# Minibinder design review: a Sterolibacterium phosphate-binding protein

The starting design was an 88-residue, three-helix minibinder set against the phosphate ABC transporter substrate-binding protein of Sterolibacterium sp.

Target sequence: MNNHHMKHFRARLALLALLGGLGLSGQVQAEEPIVLVATSRNVPLAQLTARQVADLFLGQSLGELKLRPIDSSDETLRERFYQRVAGLSANRARAVWARLVFATRQMPPLEMSPEEAAQQLLTTGDAITYLYRDRLPKGTKVLLVLP

Starting binder sequence: MSREERFEDLLREFAREFREILRGNRNFDEEVDELFSSLYRLIQRLQRAQHRADDDDEEPDEEEYEADIREFYRSVRRLRRFLRRKQQ

Backbone model:
């Protein structure tokens, strides 16, 4: 009886060690497009650090700053953003938010297409989002460049 | 009670149930992340339904929203059972 449970327990521990040792940092073959973190032009802010951006998009306060983060429905763009500002996969960031919703009752950033997010930068005064450089509309303000 | 207030009350109820389970769980494996990520997608769907009702002048589909709320309940219960088994 207990031998079967011990074998399954050891097998799960070996699997976790194997997964932890197999970092999936794939080989980057070509330069990836530049991602910009941007906000509405009227926001009285010149720039943010990657940590400040990560904090904002993961439900942390930036003092009295009242920006509304918008997440992207473009999975590739989202993956690059969270990897660069927080070292998280997009799924890990979602899991963090699901836990935060229960712990704090804060709602996560609403997800929008890149096109919708770009419109929010132009039509509202409080949005912050991330977009590829060639998709950023004129009349917005860049707060951070993510190579 | 508005739909937004009802959803917040639901989240508050499950937060109390989850607190003790999450306190002892330090496993960050991919399976736990996938379960929370799936729950996150339900949260987004409910948010979009509320956002659409407020902005688009569209009459909300109340039956679809209630079905989404029921699916949320099932998903949370499933996650809770899974997390309790991992602690044993």
């Amino acid at each position: 009886m207990n031998n079967h449970h011990m074998k399954h327990f050891r097998a799960r521990l070996a699997l976790l060690a194997l997964l932890g040792g197999l970092g999936l940092s794939g080989q980057v073959q070509a330069e990836e497009p530049i991602v910009l973190v941007a906000t509405s032009r009227n926001v009285p802010l010149a720039q943010l650090t990657a940590r400040q951006v990560a904090d904002l998009f993961l439900g942390q306060s930036l003092g009295e700053l009242k920006l509304r983060p918008i997440d992207s429905s473009d999975e590739t763009l989202r993956e690059r953003f969270y990897q660069r500002v927080a070292g998280l996969s997009a799924n890990r960031a979602r899991a963090v938010w699901a836990r935060l919703v229960f712990a704090t009752r804060q709602m996560p950033p609403l997800e929008m297409s890149p096109e919708e997010a770009a419109q929010q930068l132009l039509t509202t005064g409080d949005a912050i989002t991330y977009l590829y450089r060639d998709r950023l509309p004129k009349g917005t303000k860049v707060l951070l460049v993510l190579p | 009670m508005s739909r937004e207030e009802r959803f917040e009350d639901l989240l508050r109820e499950f937060a109390r149930e989850f607190r003790e389970i999450l306190r002892g769980n330090r496993n960050f494996d991919e399976e736990v992340d996938e379960l929370f990520s799936s729950l996150y997608r339900l949260i987004q769907r409910l948010q979009r339904a509320q956002h659409r009702a407020d902005d688009d002048d569209e009459e909300p589909d109340e039956e679809e929203y209630e079905a989404d709320i029921r699916e949320f309940y099932r998903s949370v219960r499933r996650l809770r059972r899974f997390l309790r088994r991992k602690q044993q």

The binder's second helix lay along the target, with Phe36 against target Ala95, Ala98 and Arg99, and Tyr40 against Arg94, Trp97 and Pro108. Further along, binder Gln44, Gln47 and Arg48 hydrogen-bonded to the backbone of the target's Pro108–Glu111 loop. Side chains from all three helices surrounded target Phe102, and arginines lined the site.

All structures and binding effects here are model predictions, and experiments might show otherwise. Each step mutated the working design, the best one up to that point.

## Step 1: E8R/F14M

With E8R/F14M, the complex was predicted to hold about as before. Binder position 8 only grazed target Arg105, whether as glutamate or arginine. Binder Phe14 had rested on target Phe102, which methionine hardly reached, so an aromatic ring there seemed dispensable. Neither mutation was kept.

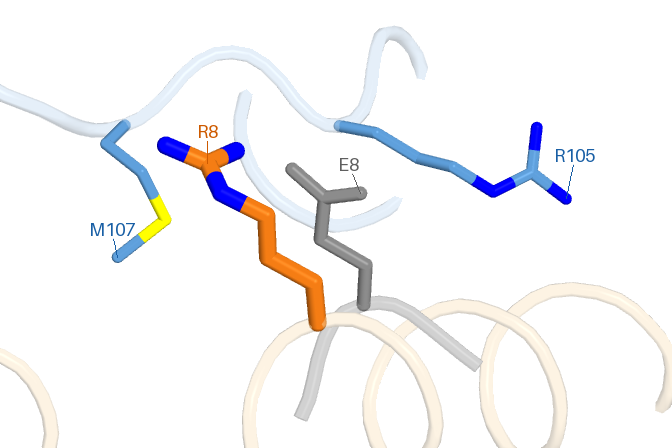
E8R beside target Arg105 and Met107, with the old side chain gray, the new one orange and target residues blue. In every panel, a dashed line is a polar contact in that particular model; the text follows the consensus of the predictions, so the two can differ.

## Step 2: F7T/F14I

Scoring F7T/F14I suggested poorer binding. The binder's two phenylalanines had covered target Met107 and Phe102, and the variant had no reliable pose from which to read new contacts. Both replacements are smaller and β-branched, which may have cost hydrophobic cover or helix stability. The pair was dropped.

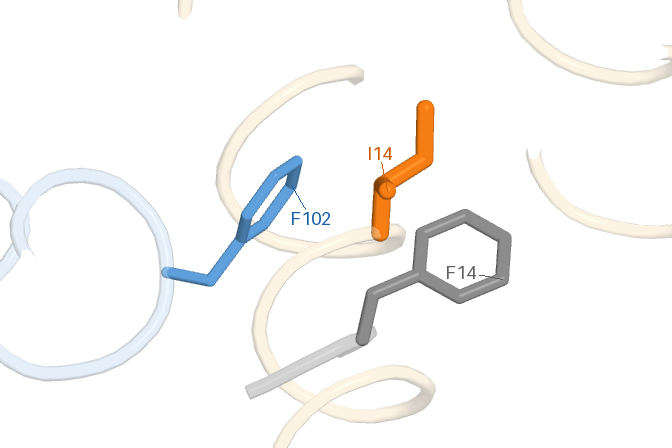
F14I with target Phe102.

## Step 3: A15I/F36I

A15I/F36I sent predicted binding far below the working design's. Binder Ala15 had sat at the edge of target Phe102, while Phe36 spanned target Ala95, Ala98 and Arg99. The variant could not be placed with confidence. Isoleucine may have crowded the first position or failed to replace the broad ring at the second, and both were rejected.

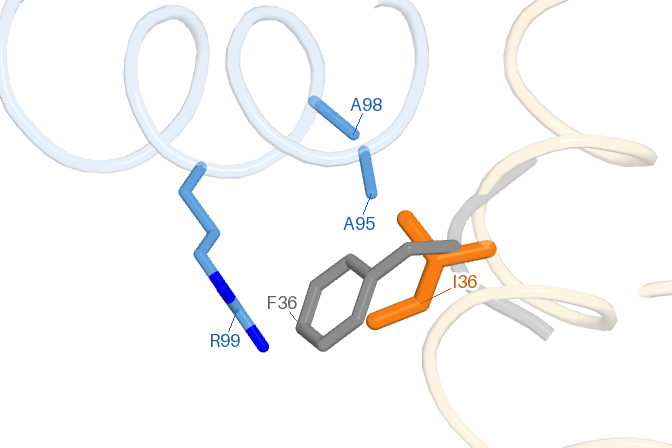
F36I with target Ala95, Ala98 and Arg99.

## Step 4: L11D/F28V

The modelled interaction between the target and the L11D/F28V variant suffered. Binder Leu11 had leaned on target Val101, and Phe28 on target Arg92. The new pose was uncertain, but a charged aspartate would plausibly be costly against a nonpolar valine. The working design stayed unchanged.

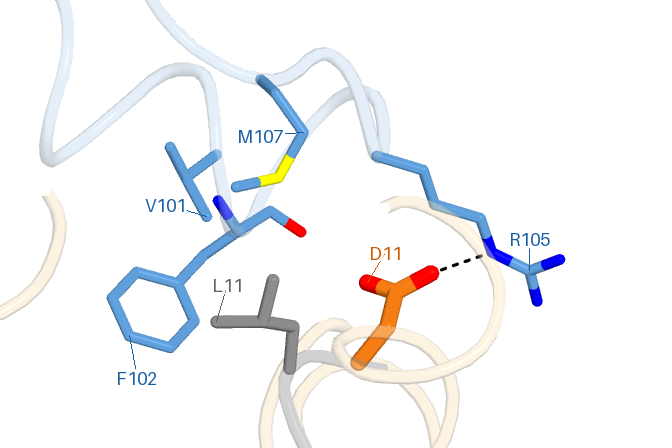
L11D with target Val101, Phe102, Arg105 and Met107.

## Step 5: R12E/F28E

Owing to R12E/F28E, the predicted complex strengthened. Binder Arg12 had pressed a positive charge against target Arg105, and glutamate turned that into a salt bridge. Glu28 gave up the phenylalanine's packing and only brushed target Arg92, while binder Asp33 gained a salt bridge to target Arg99. A more acidic binder probably suited this arginine-rich surface. Both mutations entered the working design.

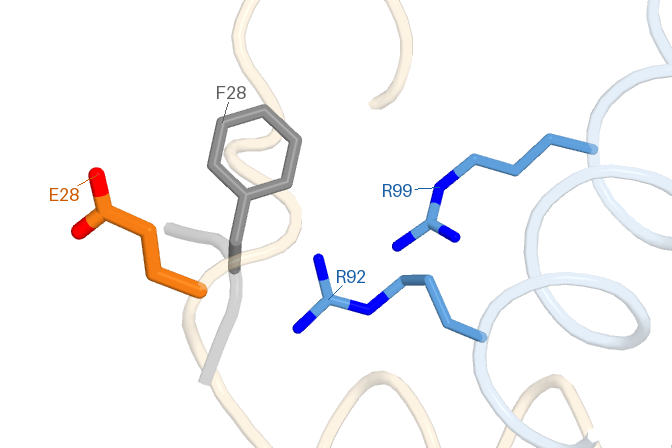
F28E with target Arg92 and Arg99.

## Step 6: E8D/Q47M

Scoring E8D/Q47M pointed to essentially unchanged binding. Binder Glu8 now formed a salt bridge with target Arg105, which the shorter aspartate lost. Met47 traded glutamine's hydrogen bond to the target Pro108 backbone for packing on that residue, still touching Met107 and Leu110. Binder Val76 also left target Phe102. The changes were apparently minor or offsetting, and neither mutation was retained.

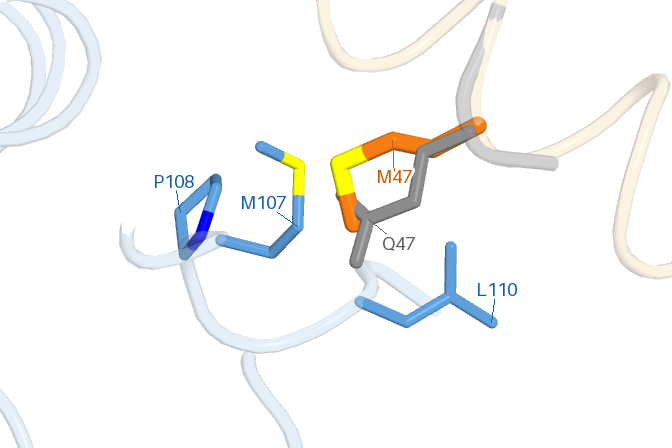
Q47M with target Met107, Pro108 and Leu110.

## Step 7: V32E/S37A

V32E/S37A raised predicted binding above the working design's. Binder Val32 had scarcely reached target Arg99, whereas glutamate formed a salt bridge with it. Ala37 lost serine's hydrogen bond to target Asn91 and lay lightly against Asn91, Arg94 and Ala95. The new charge pair, alanine's preference for helices, or both could explain the gain. Both were carried forward.

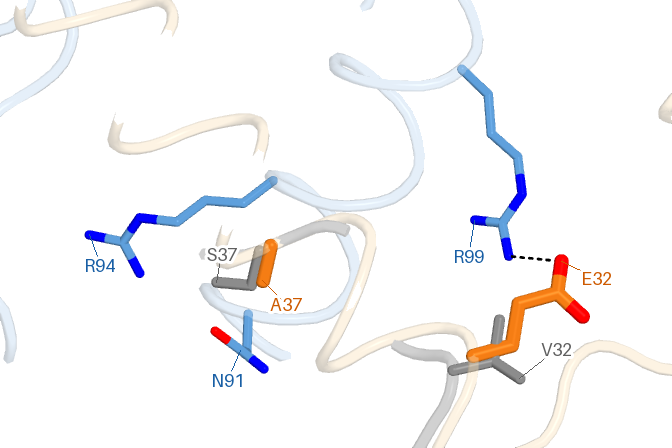
S37A and V32E with target Asn91, Arg94 and Arg99.

## Step 8: E32Y/Q44L

The computed interaction with the E32Y/Q44L variant suffered badly. Binder Tyr32 lay against target Arg99 without the salt bridge. Leu44 still touched target Glu111 but lacked the amide that had bonded to the Pro109 and Glu111 backbone. Binder Phe18 also lost target Phe102, and Tyr40 lost a hydrogen bond to target Glu111. Packing seemed a poor substitute for these polar contacts, and the pair was discarded.

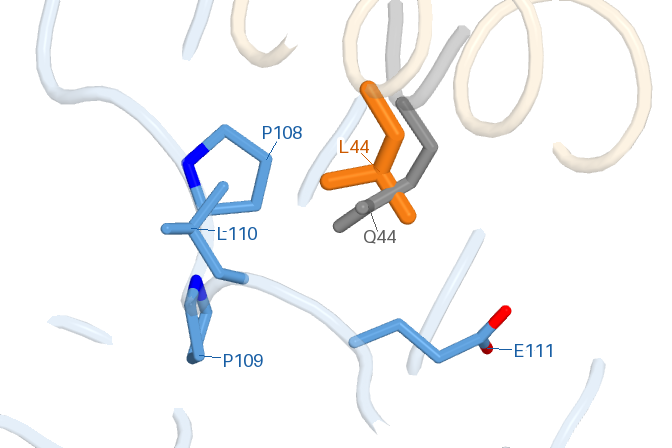
Q44L with target Pro108, Pro109, Leu110 and Glu111.

## Step 9: F36Y/R48N

Owing to F36Y/R48N, the modelled complex weakened sharply. Binder Tyr36 kept phenylalanine's partners, but Asn48 lost arginine's hydrogen bond to the target Glu111 backbone. Binder Glu28 lost a salt bridge it had acquired with target Arg92, and Asp33 stopped packing on target Arg92 and Ala95. The added hydroxyl may have disturbed a close fit, or asparagine may have been too short. Neither was kept.

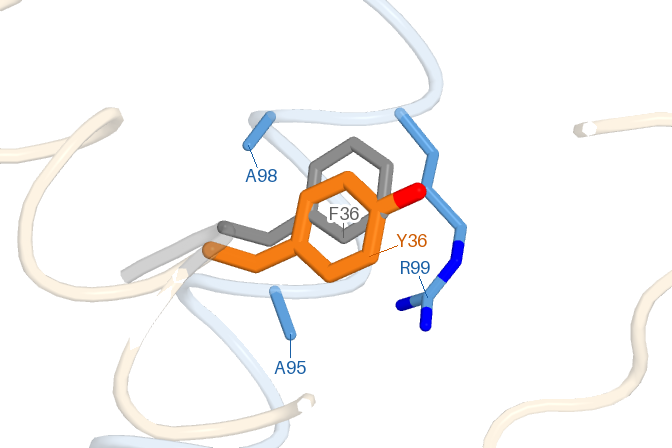
F36Y with target Ala95, Ala98 and Arg99.

## Step 10: E8D/Y40W

Scoring E8D/Y40W suggested much poorer binding. Binder position 8 went from slight contact with target Arg105 to nothing steady. Trp40 still lay on target Arg94, Trp97 and Pro108, but lost tyrosine's hydrogen bonds to Arg78 and Glu111; binder His51 also left target Leu110. Since E8D had been tolerated in step 6, the bulkier ring and missing hydroxyl were the likelier causes. Both mutations were dropped.

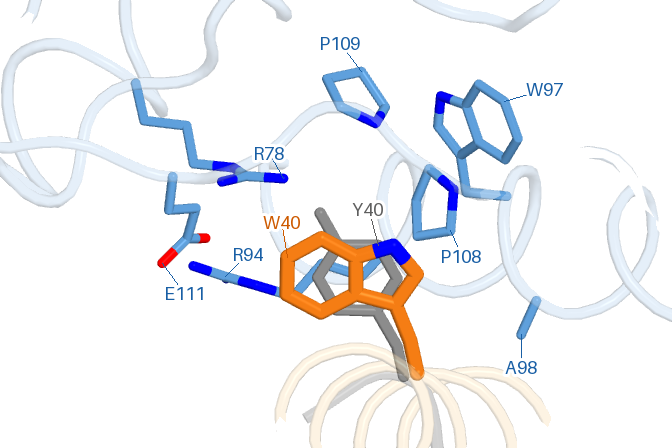
Y40W with target Arg78, Arg94, Trp97, Ala98, Pro108, Pro109 and Glu111.

## Step 11: E32D/Q47N

E32D/Q47N left predicted binding about level with the working design's. Binder Asn47 preserved glutamine's contacts, including the hydrogen bond to the target Pro108 backbone. Asp32 fell short of a salt bridge with target Arg99, and binder Asp33 lost its own. Nearby negative charge may therefore have mattered more than exact pairing. The working design stood.

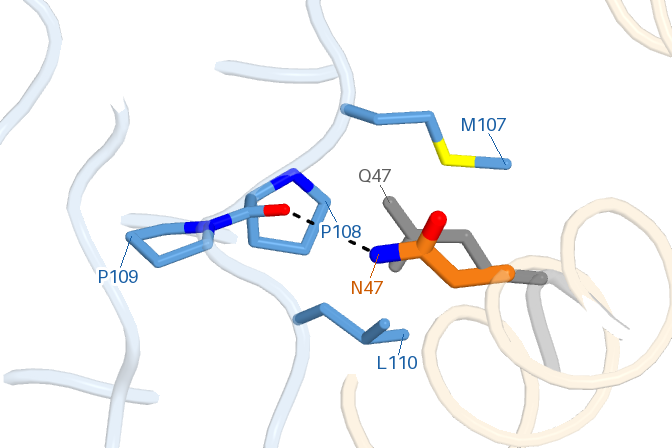
Q47N with target Met107, Pro108, Pro109 and Leu110.

## Step 12: R41Y/Q47F

The predicted interaction with the R41Y/Q47F variant was largely unaffected. Binder Arg41 had bonded to target Asn91 while sitting near the like-charged Arg94; tyrosine instead packed on and hydrogen-bonded to Arg94. Phe47 kept only target Met107, losing Leu110 and the Pro108 backbone bond. Other contacts shifted in both directions, so gains and losses may have cancelled. Neither mutation was adopted.

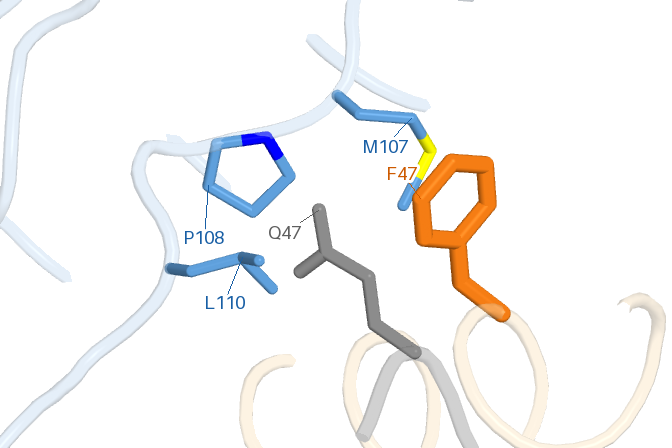
Q47F with target Met107, Pro108 and Leu110.

## Step 13: L22Q/A37N

With L22Q/A37N, the computed complex weakened. Binder position 22 only skimmed target Arg99 before and after. Asn37 made closer contact than alanine, packing on target Asn91 and Arg94 and bonding to the Asn91 backbone, but binder Arg41 lost its bond to Asn91. Asparagine's low helix propensity or the loss of a nonpolar leucine may have outweighed the new contacts. The pair was rejected.

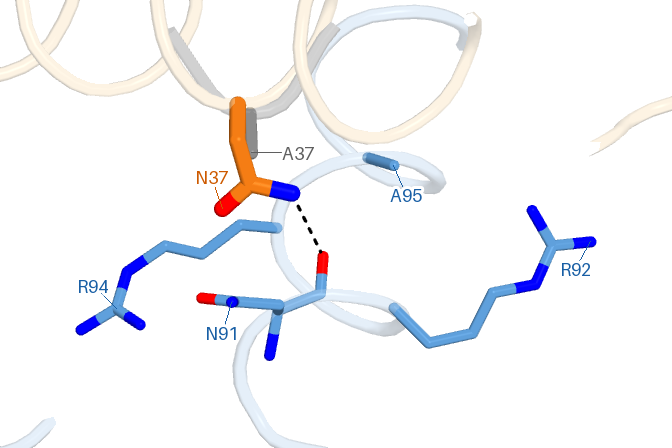
A37N with target Asn91, Arg92, Arg94 and Ala95.

## Step 14: Q44N/Q47L

Scoring Q44N/Q47L indicated little change in binding. Binder Asn44 retained the bonds to the target Pro109 and Glu111 backbone, consistent with the amide mattering more than its reach. Leu47 packed on target Met107 and Pro108, giving up Leu110 and the backbone bond. Binder Tyr40 lost its bond to target Glu111 at no evident cost. Neither mutation was kept.

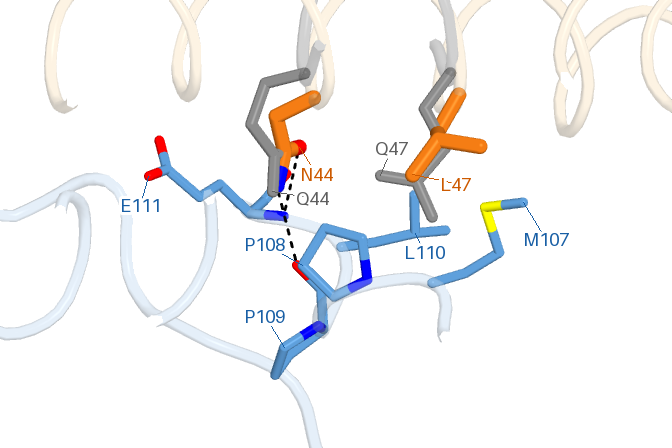
Q44N and Q47L with target Met107, Pro108, Pro109, Leu110 and Glu111.

## Step 15: A15S/H51W

A15S/H51W lifted predicted binding over the working design's. Where alanine had hardly touched target Phe102, binder Ser15 hydrogen-bonded to its backbone and packed on Arg105. Trp51 extended histidine's contact with target Leu110 to Met112 and Glu116, and binder Arg48 gained a salt bridge to Glu116. These additions apparently outweighed Tyr40's lost bond to target Glu111 and Gln47's lost packing on target Leu110. Both mutations joined the working design.

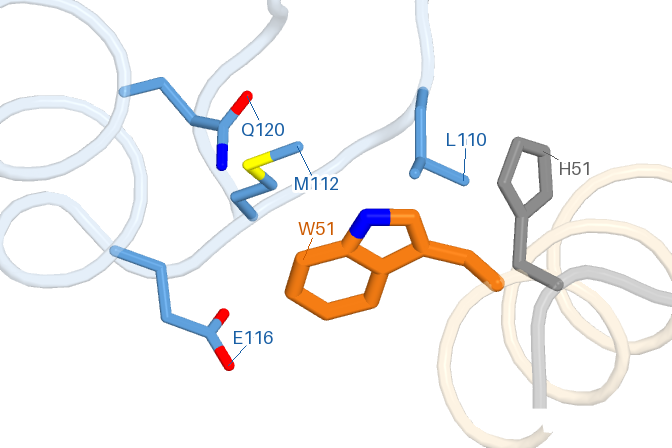
H51W with target Leu110, Met112, Glu116 and Gln120.

## Step 16: G24E/V76F

The modelled interaction with the G24E/V76F variant suffered. Binder position 24 had no stable target contact with either residue. Val76 had touched target Phe102, whereas phenylalanine did not. That contact had also vanished in step 6 without evident harm, so the contacts did not fully explain the decline. Both mutations were set aside.

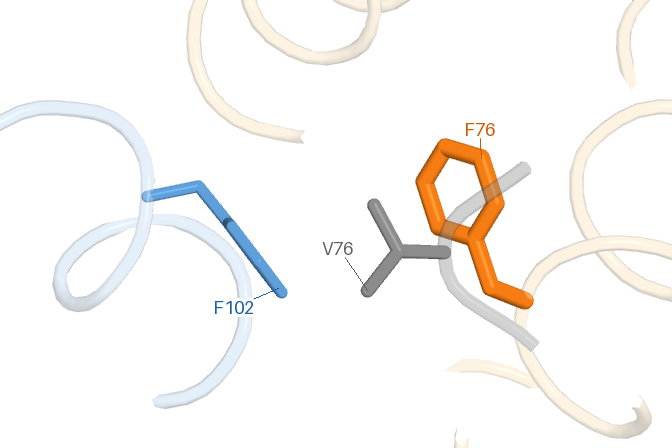
V76F with target Phe102.

## Step 17: L11K/L22E

Owing to L11K/L22E, the predicted complex weakened greatly. Binder Lys11 stayed against target Val101 and Phe102 but lost leucine's contact with Met107. Glu22 made little contact with target Arg99, on which leucine had packed, and binder Glu28 lost a salt bridge to that arginine. As in step 4, a charge at position 11 probably suited the nonpolar patch poorly, though Glu22 may have contributed. Neither was kept.

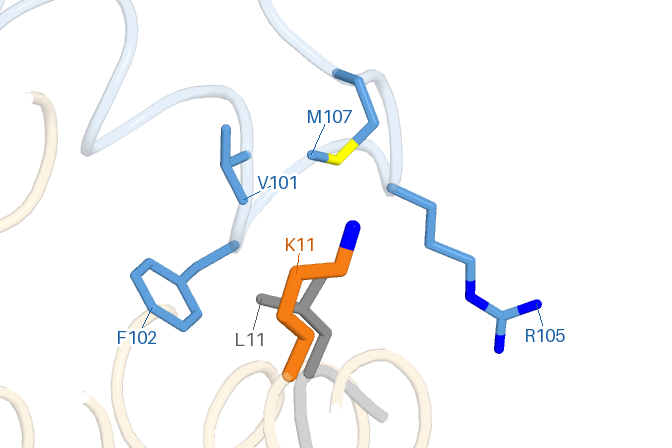
L11K with target Val101, Phe102, Arg105 and Met107.

## The final design: R12E/A15S/F28E/V32E/S37A/H51W

The best design came from step 15. It was predicted to bind far better than the start, with a confidently modelled interface.

Final binder sequence: MSREERFEDLLEEFSREFREILRGNRNEDEEEDELFASLYRLIQRLQRAQWRADDDDEEPDEEEYEADIREFYRSVRRLRRFLRRKQQ

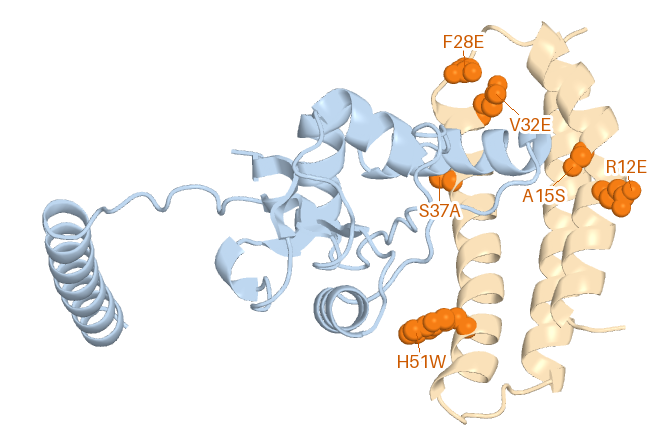
The final complex, with the target pale blue, the binder pale orange and side chains that differ from the start as orange spheres.

## What this target wants from a binder

Mutations were always paired, so the role of any single position is an inference. The predictions favored a nonpolar center over target Val101, Phe102 and Met107, supplied by binder Phe7, Leu11, Phe14, Phe18, Leu39 and Ile43. Alongside it, they favored Phe36 on the target helix and Tyr40 with its hydroxyl reaching target Arg78.

Around that center, they favored acidic binder residues at 28, 32 and 33, facing target Arg92 and Arg99. Glutamate at 12 belonged to a favored pair too, although its salt bridge to target Arg105 was absent from the final model. Small side chains suited binder positions 15 and 37. Along the target loop, the preference was for an amide at binder position 44, arginine at 48, and tryptophan at 51 reaching target Leu110, Met112 and Glu116. Binder position 47 was permissive, accepting methionine, asparagine, phenylalanine and leucine.

The predictions argued against charge at binder position 11, polar replacements for Leu22, isoleucine or tyrosine at 36, tryptophan at 40, and removing the hydrogen-bonding groups that positions 44 and 48 offered the target backbone.